# Nanobody variants against a PTS fructose IIA component

The target is the PTS system fructose IIA component from Lentilactobacillus.

Target sequence: MISIIVASHGEFAEALIHTSEMIAGKQQNVAAVTLVPSDGIDALESKFKDVFKKLPRNDILILTDLWGGSPFNAASKFVAEDPAHNALIAGVNLPLLLEAYMIKDQSLSKVVDHLTNVAASSIKQFELPDQSDGEDDLL

Starting nanobody, numbered sequentially: EVQLVESGGGLVQPGRSLTLSCAASGFLSDFLRMGWYRQAPGKQRELVAAILILGIFYADSVKGRFTISRDNAKNSIYLQMNSLRPEDTALYYCAAPTRGPDSRIYWGQGTQVTVSS

Co-folded model of the target and the binder:
Amino acid sequence: MISIIVASHGEFAEALIHTSEMIAGKQQNVAAVTLVPSDGIDALESKFKDVFKKLPRNDILILTDLWGGSPFNAASKFVAEDPAHNALIAGVNLPLLLEAYMIKDQSLSKVVDHLTNVAASSIKQFELPDQSDGEDDLL
Amino acid sequence: EVQLVESGGGLVQPGRSLTLSCAASGFLSDFLRMGWYRQAPGKQRELVAAILILGIFYADSVKGRFTISRDNAKNSIYLQMNSLRPEDTALYYCAAPTRGPDSRIYWGQGTQVTVSS
């Protein structure tokens, strides 16, 4: 069983959780951390600490918007303090968050392995069906 | 409202195969998890296999032996169980959440799989 923190610039994390719950229903053990323009590094780290206190003593997966952004950098400090029980993935989107919800009952390492293995599938170009099978049909 | 009906359980010898089916009388969505769970006597219900939004998840104990598949036209999912072992003996449940903010997990009635000599 894991808990999930979604962390982002602005309201993206809250909106992402809200939208995901419209699809998958209300989720337990999921929280947001948002960076607003008035936040310094200390305020952002305090928001993470507050969320860590509210969540159960489960292992924690942190999902951030941008690699190397302030939410990512703040989260990385918490992972470095306890890497056996915390993990961090950047580049969260709605399909990836929904995927994580469905396996929250698994171990942190299994969830991370699954998400990283399927992440590329979350972005797909629409392609027209292949026409080669219908070459005998000249219309 | 969704109803889930499992079928295909039975008594089989070790090493044999079975195919479980779950028919849904309602809308299946590409965005929602459908999966197979099992519960052996005296044990907690465990996830066996699930078709997720991005990929397929298998429990370690069944990976390589079981295959989950979906037929959206028939509103059904399947579990192909090969190389069955006595420890696969359980009541197998199909599960799917309903759509929307009032989402609940619907469970089927279960189908018994017994692997015994």

Every structure and outcome here reflects a computed view of the interface, not a lab result.

## Variant 1

F31→A/I53→L/F57→Y is made on the template, the best design so far, initially the starting nanobody. Binder F31 grazes target I23, and F57 rests on target I103, Q106 and H114. Binder I53 contacts target L98 and M102, its backbone hydrogen-bonding to E99.

These mutations are expected to lower affinity for the target. No reliable pose emerges, so the cause is unclear.

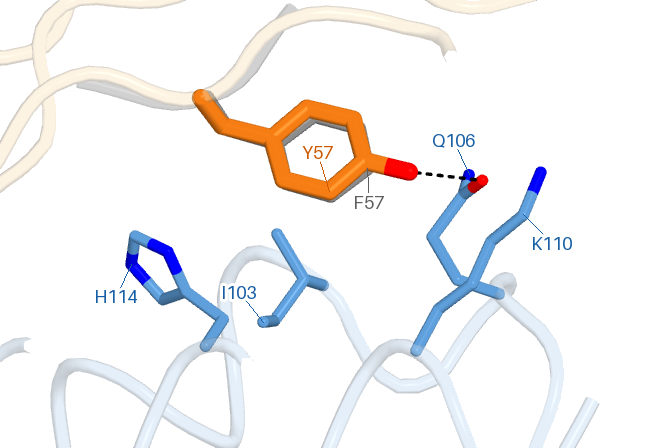
F57→Y near target I103, Q106, K110 and H114, with the old side chain gray, the new one orange and target residues blue. Only one of the repeated predictions is pictured each time, with dashes for its possible hydrogen bonds; the text counts only contacts that most of the models share.

## Variant 2

G55→S/S103→K changes a CDR2 glycine whose backbone hydrogen-bonds to target E99, and a CDR3 serine that brushes target A24 and G25.

The pair is expected to weaken the complex greatly. The binder cannot be placed with confidence. Serine may crowd the loop or disfavor a backbone shape open to glycine, though the lysine could also contribute.

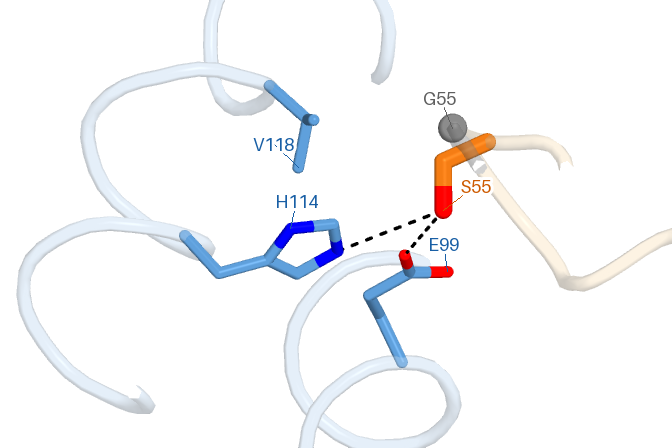
G55→S beside target E99, H114 and V118.

## Variant 3

I53→L/G100→S reshapes the binder side chain lying against target L98 and M102, and replaces a glycine that just reaches target G25.

This variant is predicted to bind less tightly than the template. Its placement is uncertain, and the effects of shifting a branch in CDR2 and losing a flexible residue in CDR3 cannot be separated.

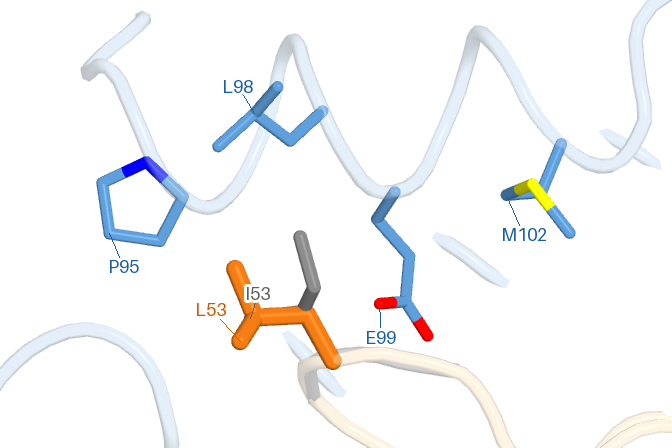
I53→L among target P95, L98, E99 and M102.

## Variant 4

In F31→Y/L54→E/P101→A, the replaced leucine nestles among target P95, L96, E99, V118 and S122, with a backbone hydrogen bond to E99. Binder F31 and P101 only skim target I23 and K26, respectively.

With these mutations, the complex is predicted to form far less readily. No dependable pose results. A likely cost is putting a carboxylate into a largely nonpolar pocket, beside the like charge of target E99.

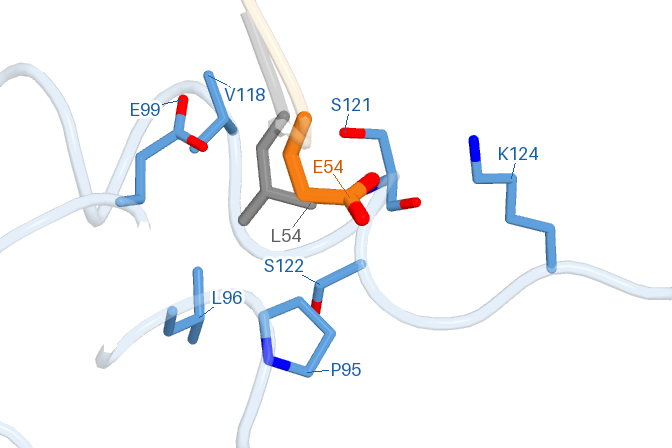
L54→E with target P95, L96, E99, V118, S121, S122 and K124.

## Variant 5

P101→Y/S103→Y puts two aromatic rings into CDR3. Binder P101 lightly touches target K26, as S103 does target A24 and G25.

With both present, the binder's hold is expected to loosen. The new contacts are unresolved. The rings may be too bulky here, or the loop may miss the rigidity of proline.

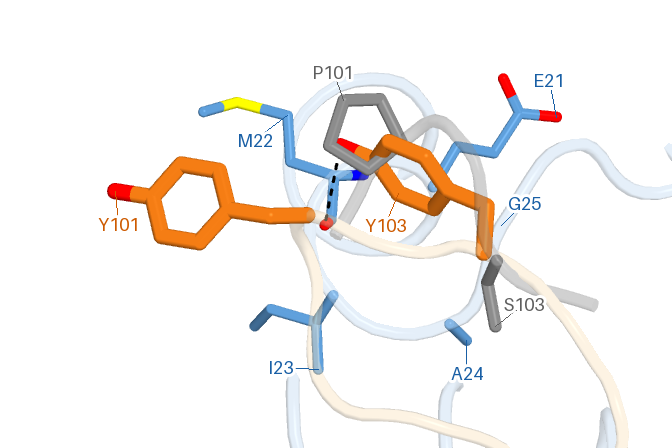
S103→Y and P101→Y near target E21 through G25.

## Variant 6

I53→L/F57→Y/T98→S combines three conservative mutations. Binder I53 leans on target L98 and M102, F57 covers target I103, Q106 and H114, and T98 has no lasting contact.

Predicted affinity is lower than the template's, and the pose is unreliable. Variant 1 shares both CDR2 mutations, which casts suspicion on that pair in this template without isolating either.

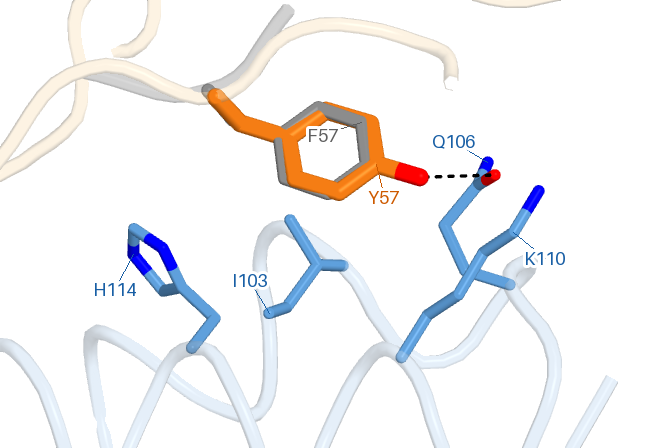
F57→Y alongside target I103, Q106, K110 and H114.

## Variant 7

L54→W/P101→Y/S103→I enlarges the leucine seated between target P95, L96, E99, V118 and S122, plus two CDR3 residues that skim target A24 through K26.

These mutations are expected to lower affinity sharply. No convincing pose is found, but tryptophan plausibly overfills the pocket. Variant 5 alters the same CDR3 positions at less cost, which hints that binder position 54 matters.

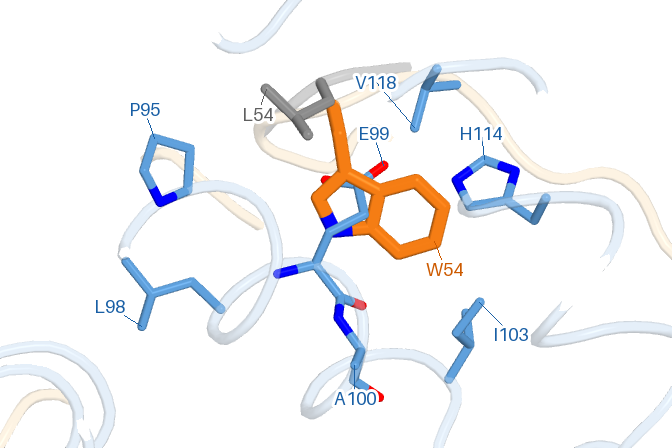
L54→W, laid onto the template's pose, near target P95, L98, E99, H114 and V118.

## Variant 8

F31→V/R33→A/F57→K replaces three large binder side chains. R33 lies along target M102 and hydrogen-bonds to its backbone, F57 contacts target I103, Q106 and H114, and F31 grazes target I23.

The combination is expected to weaken the complex. Although the pose is uncertain, alanine cannot supply arginine's hydrogen bond, and lysine probably substitutes poorly for a flat ring.

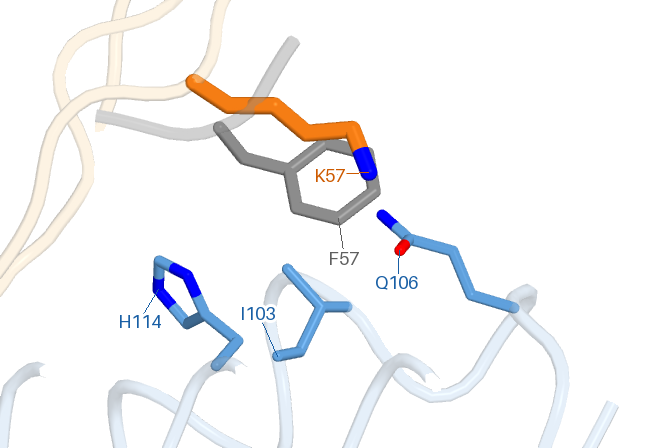
F57→K facing target I103, Q106 and H114.

## Variant 9

T98→V/G100→I/S103→Y makes CDR3 bulkier and more hydrophobic. Binder T98 has no stable contact, G100 brushes target G25, and S103 brushes target A24 and G25.

This variant is predicted to bind less tightly than the template, which remains the starting design. No trustworthy contacts emerge, but the extra bulk may keep the loop from approaching the target backbone.

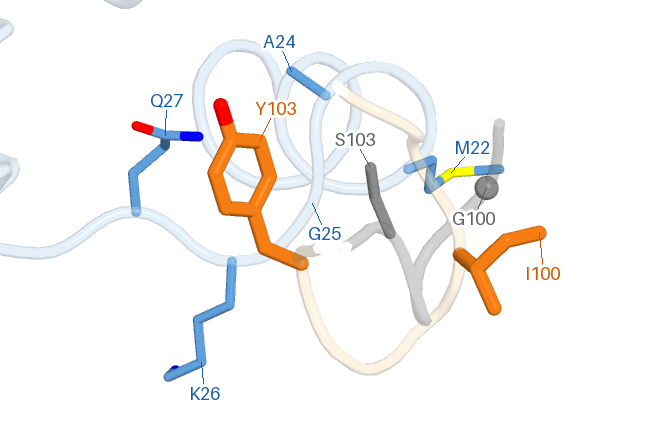
S103→Y and G100→I near target M22, A24, G25, K26 and Q27.

## Variant 10

R33→K/I105→E exchanges the arginine that touches target M102 and hydrogen-bonds to its backbone, along with a CDR3 isoleucine lacking any persistent target contact.

If the binder takes both mutations, the complex is predicted to form far more readily. This variant becomes the template.

Binder K33 keeps both interactions, although L52 loses contact with target M102. Binder G100 gains backbone-to-backbone hydrogen bonds with target I23 and G25, and S103 settles against target A24. Since binder E105 makes no lasting contact, the benefit may be indirect, with either mutation or both helping to position CDR3.

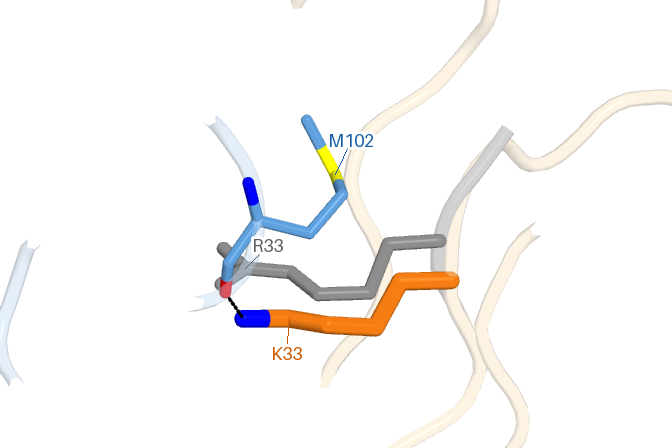
R33→K beside target M102.

## Variant 11

M34→V/I53→L/P97→V alters all three CDRs. Binder M34 makes no regular contact and P97 grazes target M102. Binder I53 now rests on target L98, still hydrogen-bonding to E99 through its backbone.

Provided all three are present, the binder's hold is expected to tighten, and they join the template.

Binder L53 keeps those contacts and adds target P95, V97 sits more fully against target M102, and V34 gains no contact. Better nonpolar packing is a plausible reason. However, I53→L also appears in three unfavorable variants, so any benefit may depend on its companions or the template.

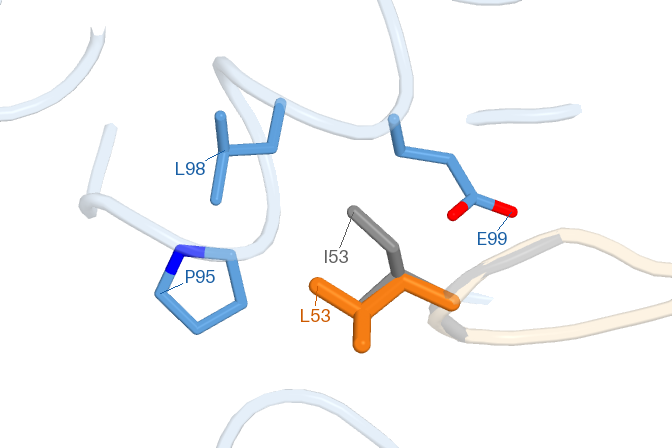
I53→L with target P95, L98 and E99.

## Variant 12

L28→I/D30→N/T98→S changes two CDR1 residues with no sustained target contact and a CDR3 threonine that just reaches target I23.

Predicted affinity is higher than the template's, and all three mutations carry forward. Binder I28 and N30 gain no contacts, and S98 still only grazes target I23, so the contacts do not explain the gain.

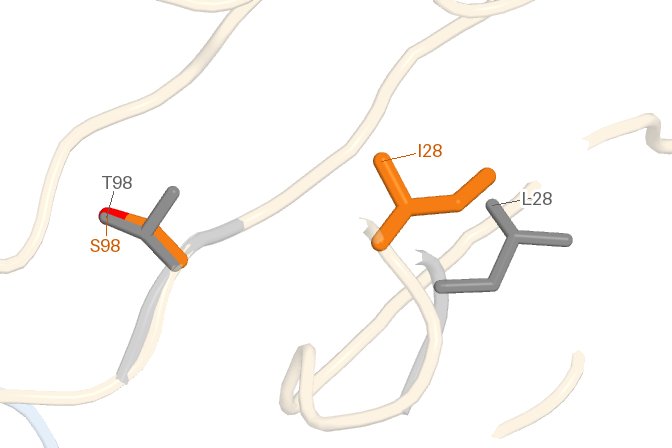
T98→S and L28→I, with no target residue close enough to draw.

## Variant 13

L52→A/I56→Y/G100→V affects CDR2 and CDR3. Binder L52 lies against target E99, M102 and H114, I56 skims target H114, and G100 hydrogen-bonds to the backbone of target I23 and G25.

These mutations are expected to lower affinity greatly.

Binder A52 retains only target M102, Y56 adds nothing, and V100 loses the hydrogen bonds. Binder F57 and P101 also leave target I103 and M22, respectively, though S103 gains a hydrogen bond to the backbone of target A24. Valine probably obstructs the close backbone approach, while alanine leaves a gap in CDR2.

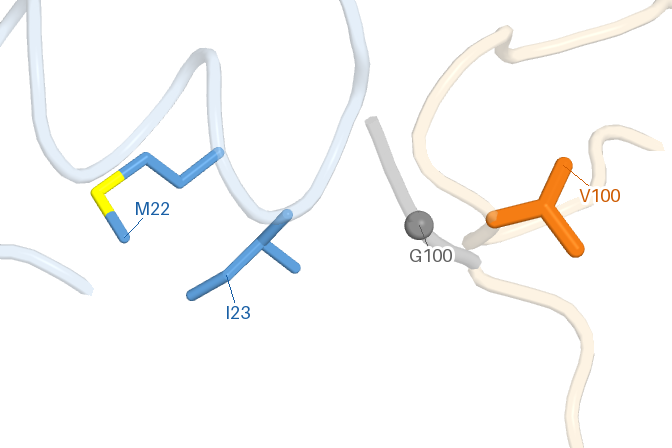
G100→V near target M22 and I23.

## Variant 14

V97→Y/R99→Y/S103→G replaces CDR3 residues resting on target M102, I23 and A24, respectively.

The set is expected to weaken the complex.

Binder Y97 keeps target M102, adds packing on A24, and hydrogen-bonds to Q27 and the A24 backbone. Binder Y99 still contacts target I23, but G103 only brushes the target and P101 loses target M22. The new bonds may come at the expense of the rest of the loop's fit.

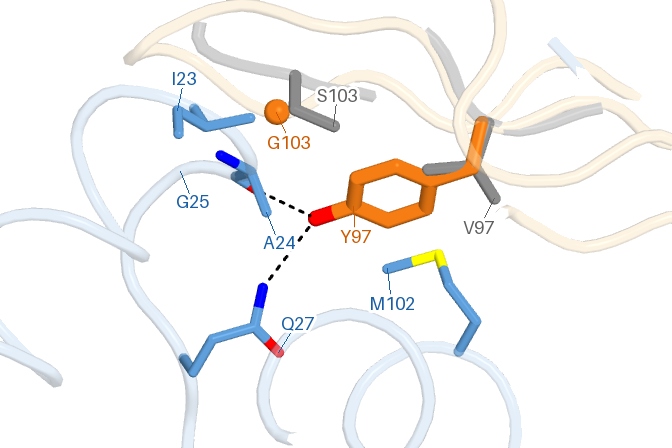
V97→Y and S103→G with target I23, A24, G25, Q27 and M102.

## Variant 15

L53→I/F57→N/S103→K includes a return to the original isoleucine. Binder L53 contacts target P95 and L98, F57 covers target I103, Q106 and H114, and S103 meets target A24.

This variant is predicted to bind far less tightly than the template.

Binder I53 loses target P95, while K103 keeps target A24. Binder N57 hydrogen-bonds to target Q106 and H114 but gives up I103. The hydrogen bond from binder Y37 to target D105 disappears, as does P101's contact with target M22. The new polar bonds apparently cannot offset these losses.

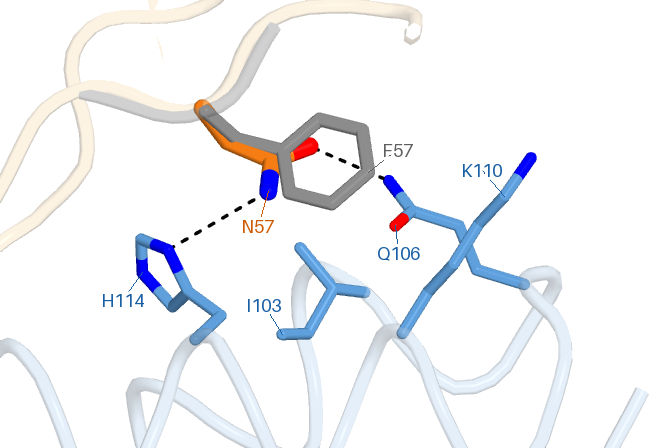
F57→N near target I103, Q106, K110 and H114.

## Variant 16

L53→Q/G55→Y/F57→Y falls within CDR2. Binder L53 rests on target P95 and L98, both L53 and G55 make backbone hydrogen bonds to target E99, and F57 spans target I103, Q106 and H114.

With these mutations, the complex is predicted to form much less readily.

Binder Q53 keeps its hydrogen bond but loses its packing, Y55 trades its bond for contact with target V118, and Y57 retains only target H114. The salt bridge from binder D60 to target K110 breaks, and P101 leaves target M22. A ring in place of glycine may displace the loop, compounding the loss of leucine.

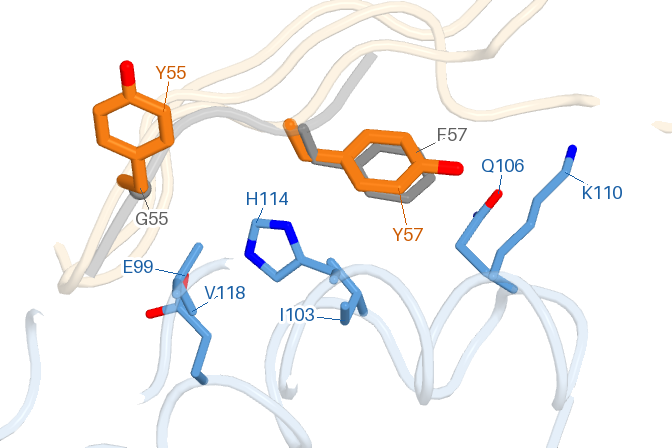
F57→Y and G55→Y with target E99, I103, Q106, K110, H114 and V118.

## What the predictions favor

The best design is variant 12, predicted to bind far better than the start and with a confidently modelled interface. It carries L28→I/D30→N/R33→K/M34→V/I53→L/P97→V/T98→S/I105→E.

Final sequence: EVQLVESGGGLVQPGRSLTLSCAASGFISNFLKVGWYRQAPGKQRELVAAILLLGIFYADSVKGRFTISRDNAKNSIYLQMNSLRPEDTALYYCAAVSRGPDSREYWGQGTQVTVSS

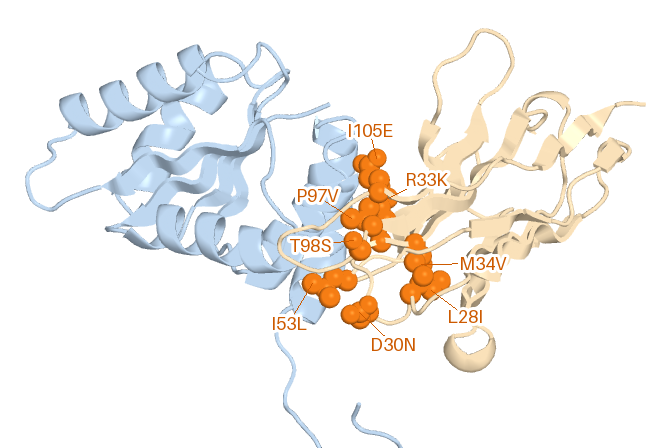
The final complex, with the target pale blue, the binder pale orange and side chains that differ from the start as orange spheres.

The predictions favor a nonpolar CDR2. Leucines at binder positions 52 to 54 cover the patch around target P95, L98, M102 and V118, while the backbone of binder residues 53 to 55 hydrogen-bonds to target E99. Glycine suits binder position 55, and phenylalanine at 57 spans target I103, Q106 and H114.

In CDR3, they favor G100 for pairing with the backbone of target I23 and G25, with binder V97, R99, P101 and S103 meeting target M102, I23, M22 and A24, respectively. Polar support comes from binder K33 to the backbone of target M102, Y37 to target D105, and D60 to target K110.

Because mutations come in groups, preferences at single positions remain inferences. Still, the predictions argue against replacing the binder's glycines at 55 and 100, putting negative charge or a large ring at 54, shrinking 52, making 53 or 57 polar, or loading CDR3 with tyrosines.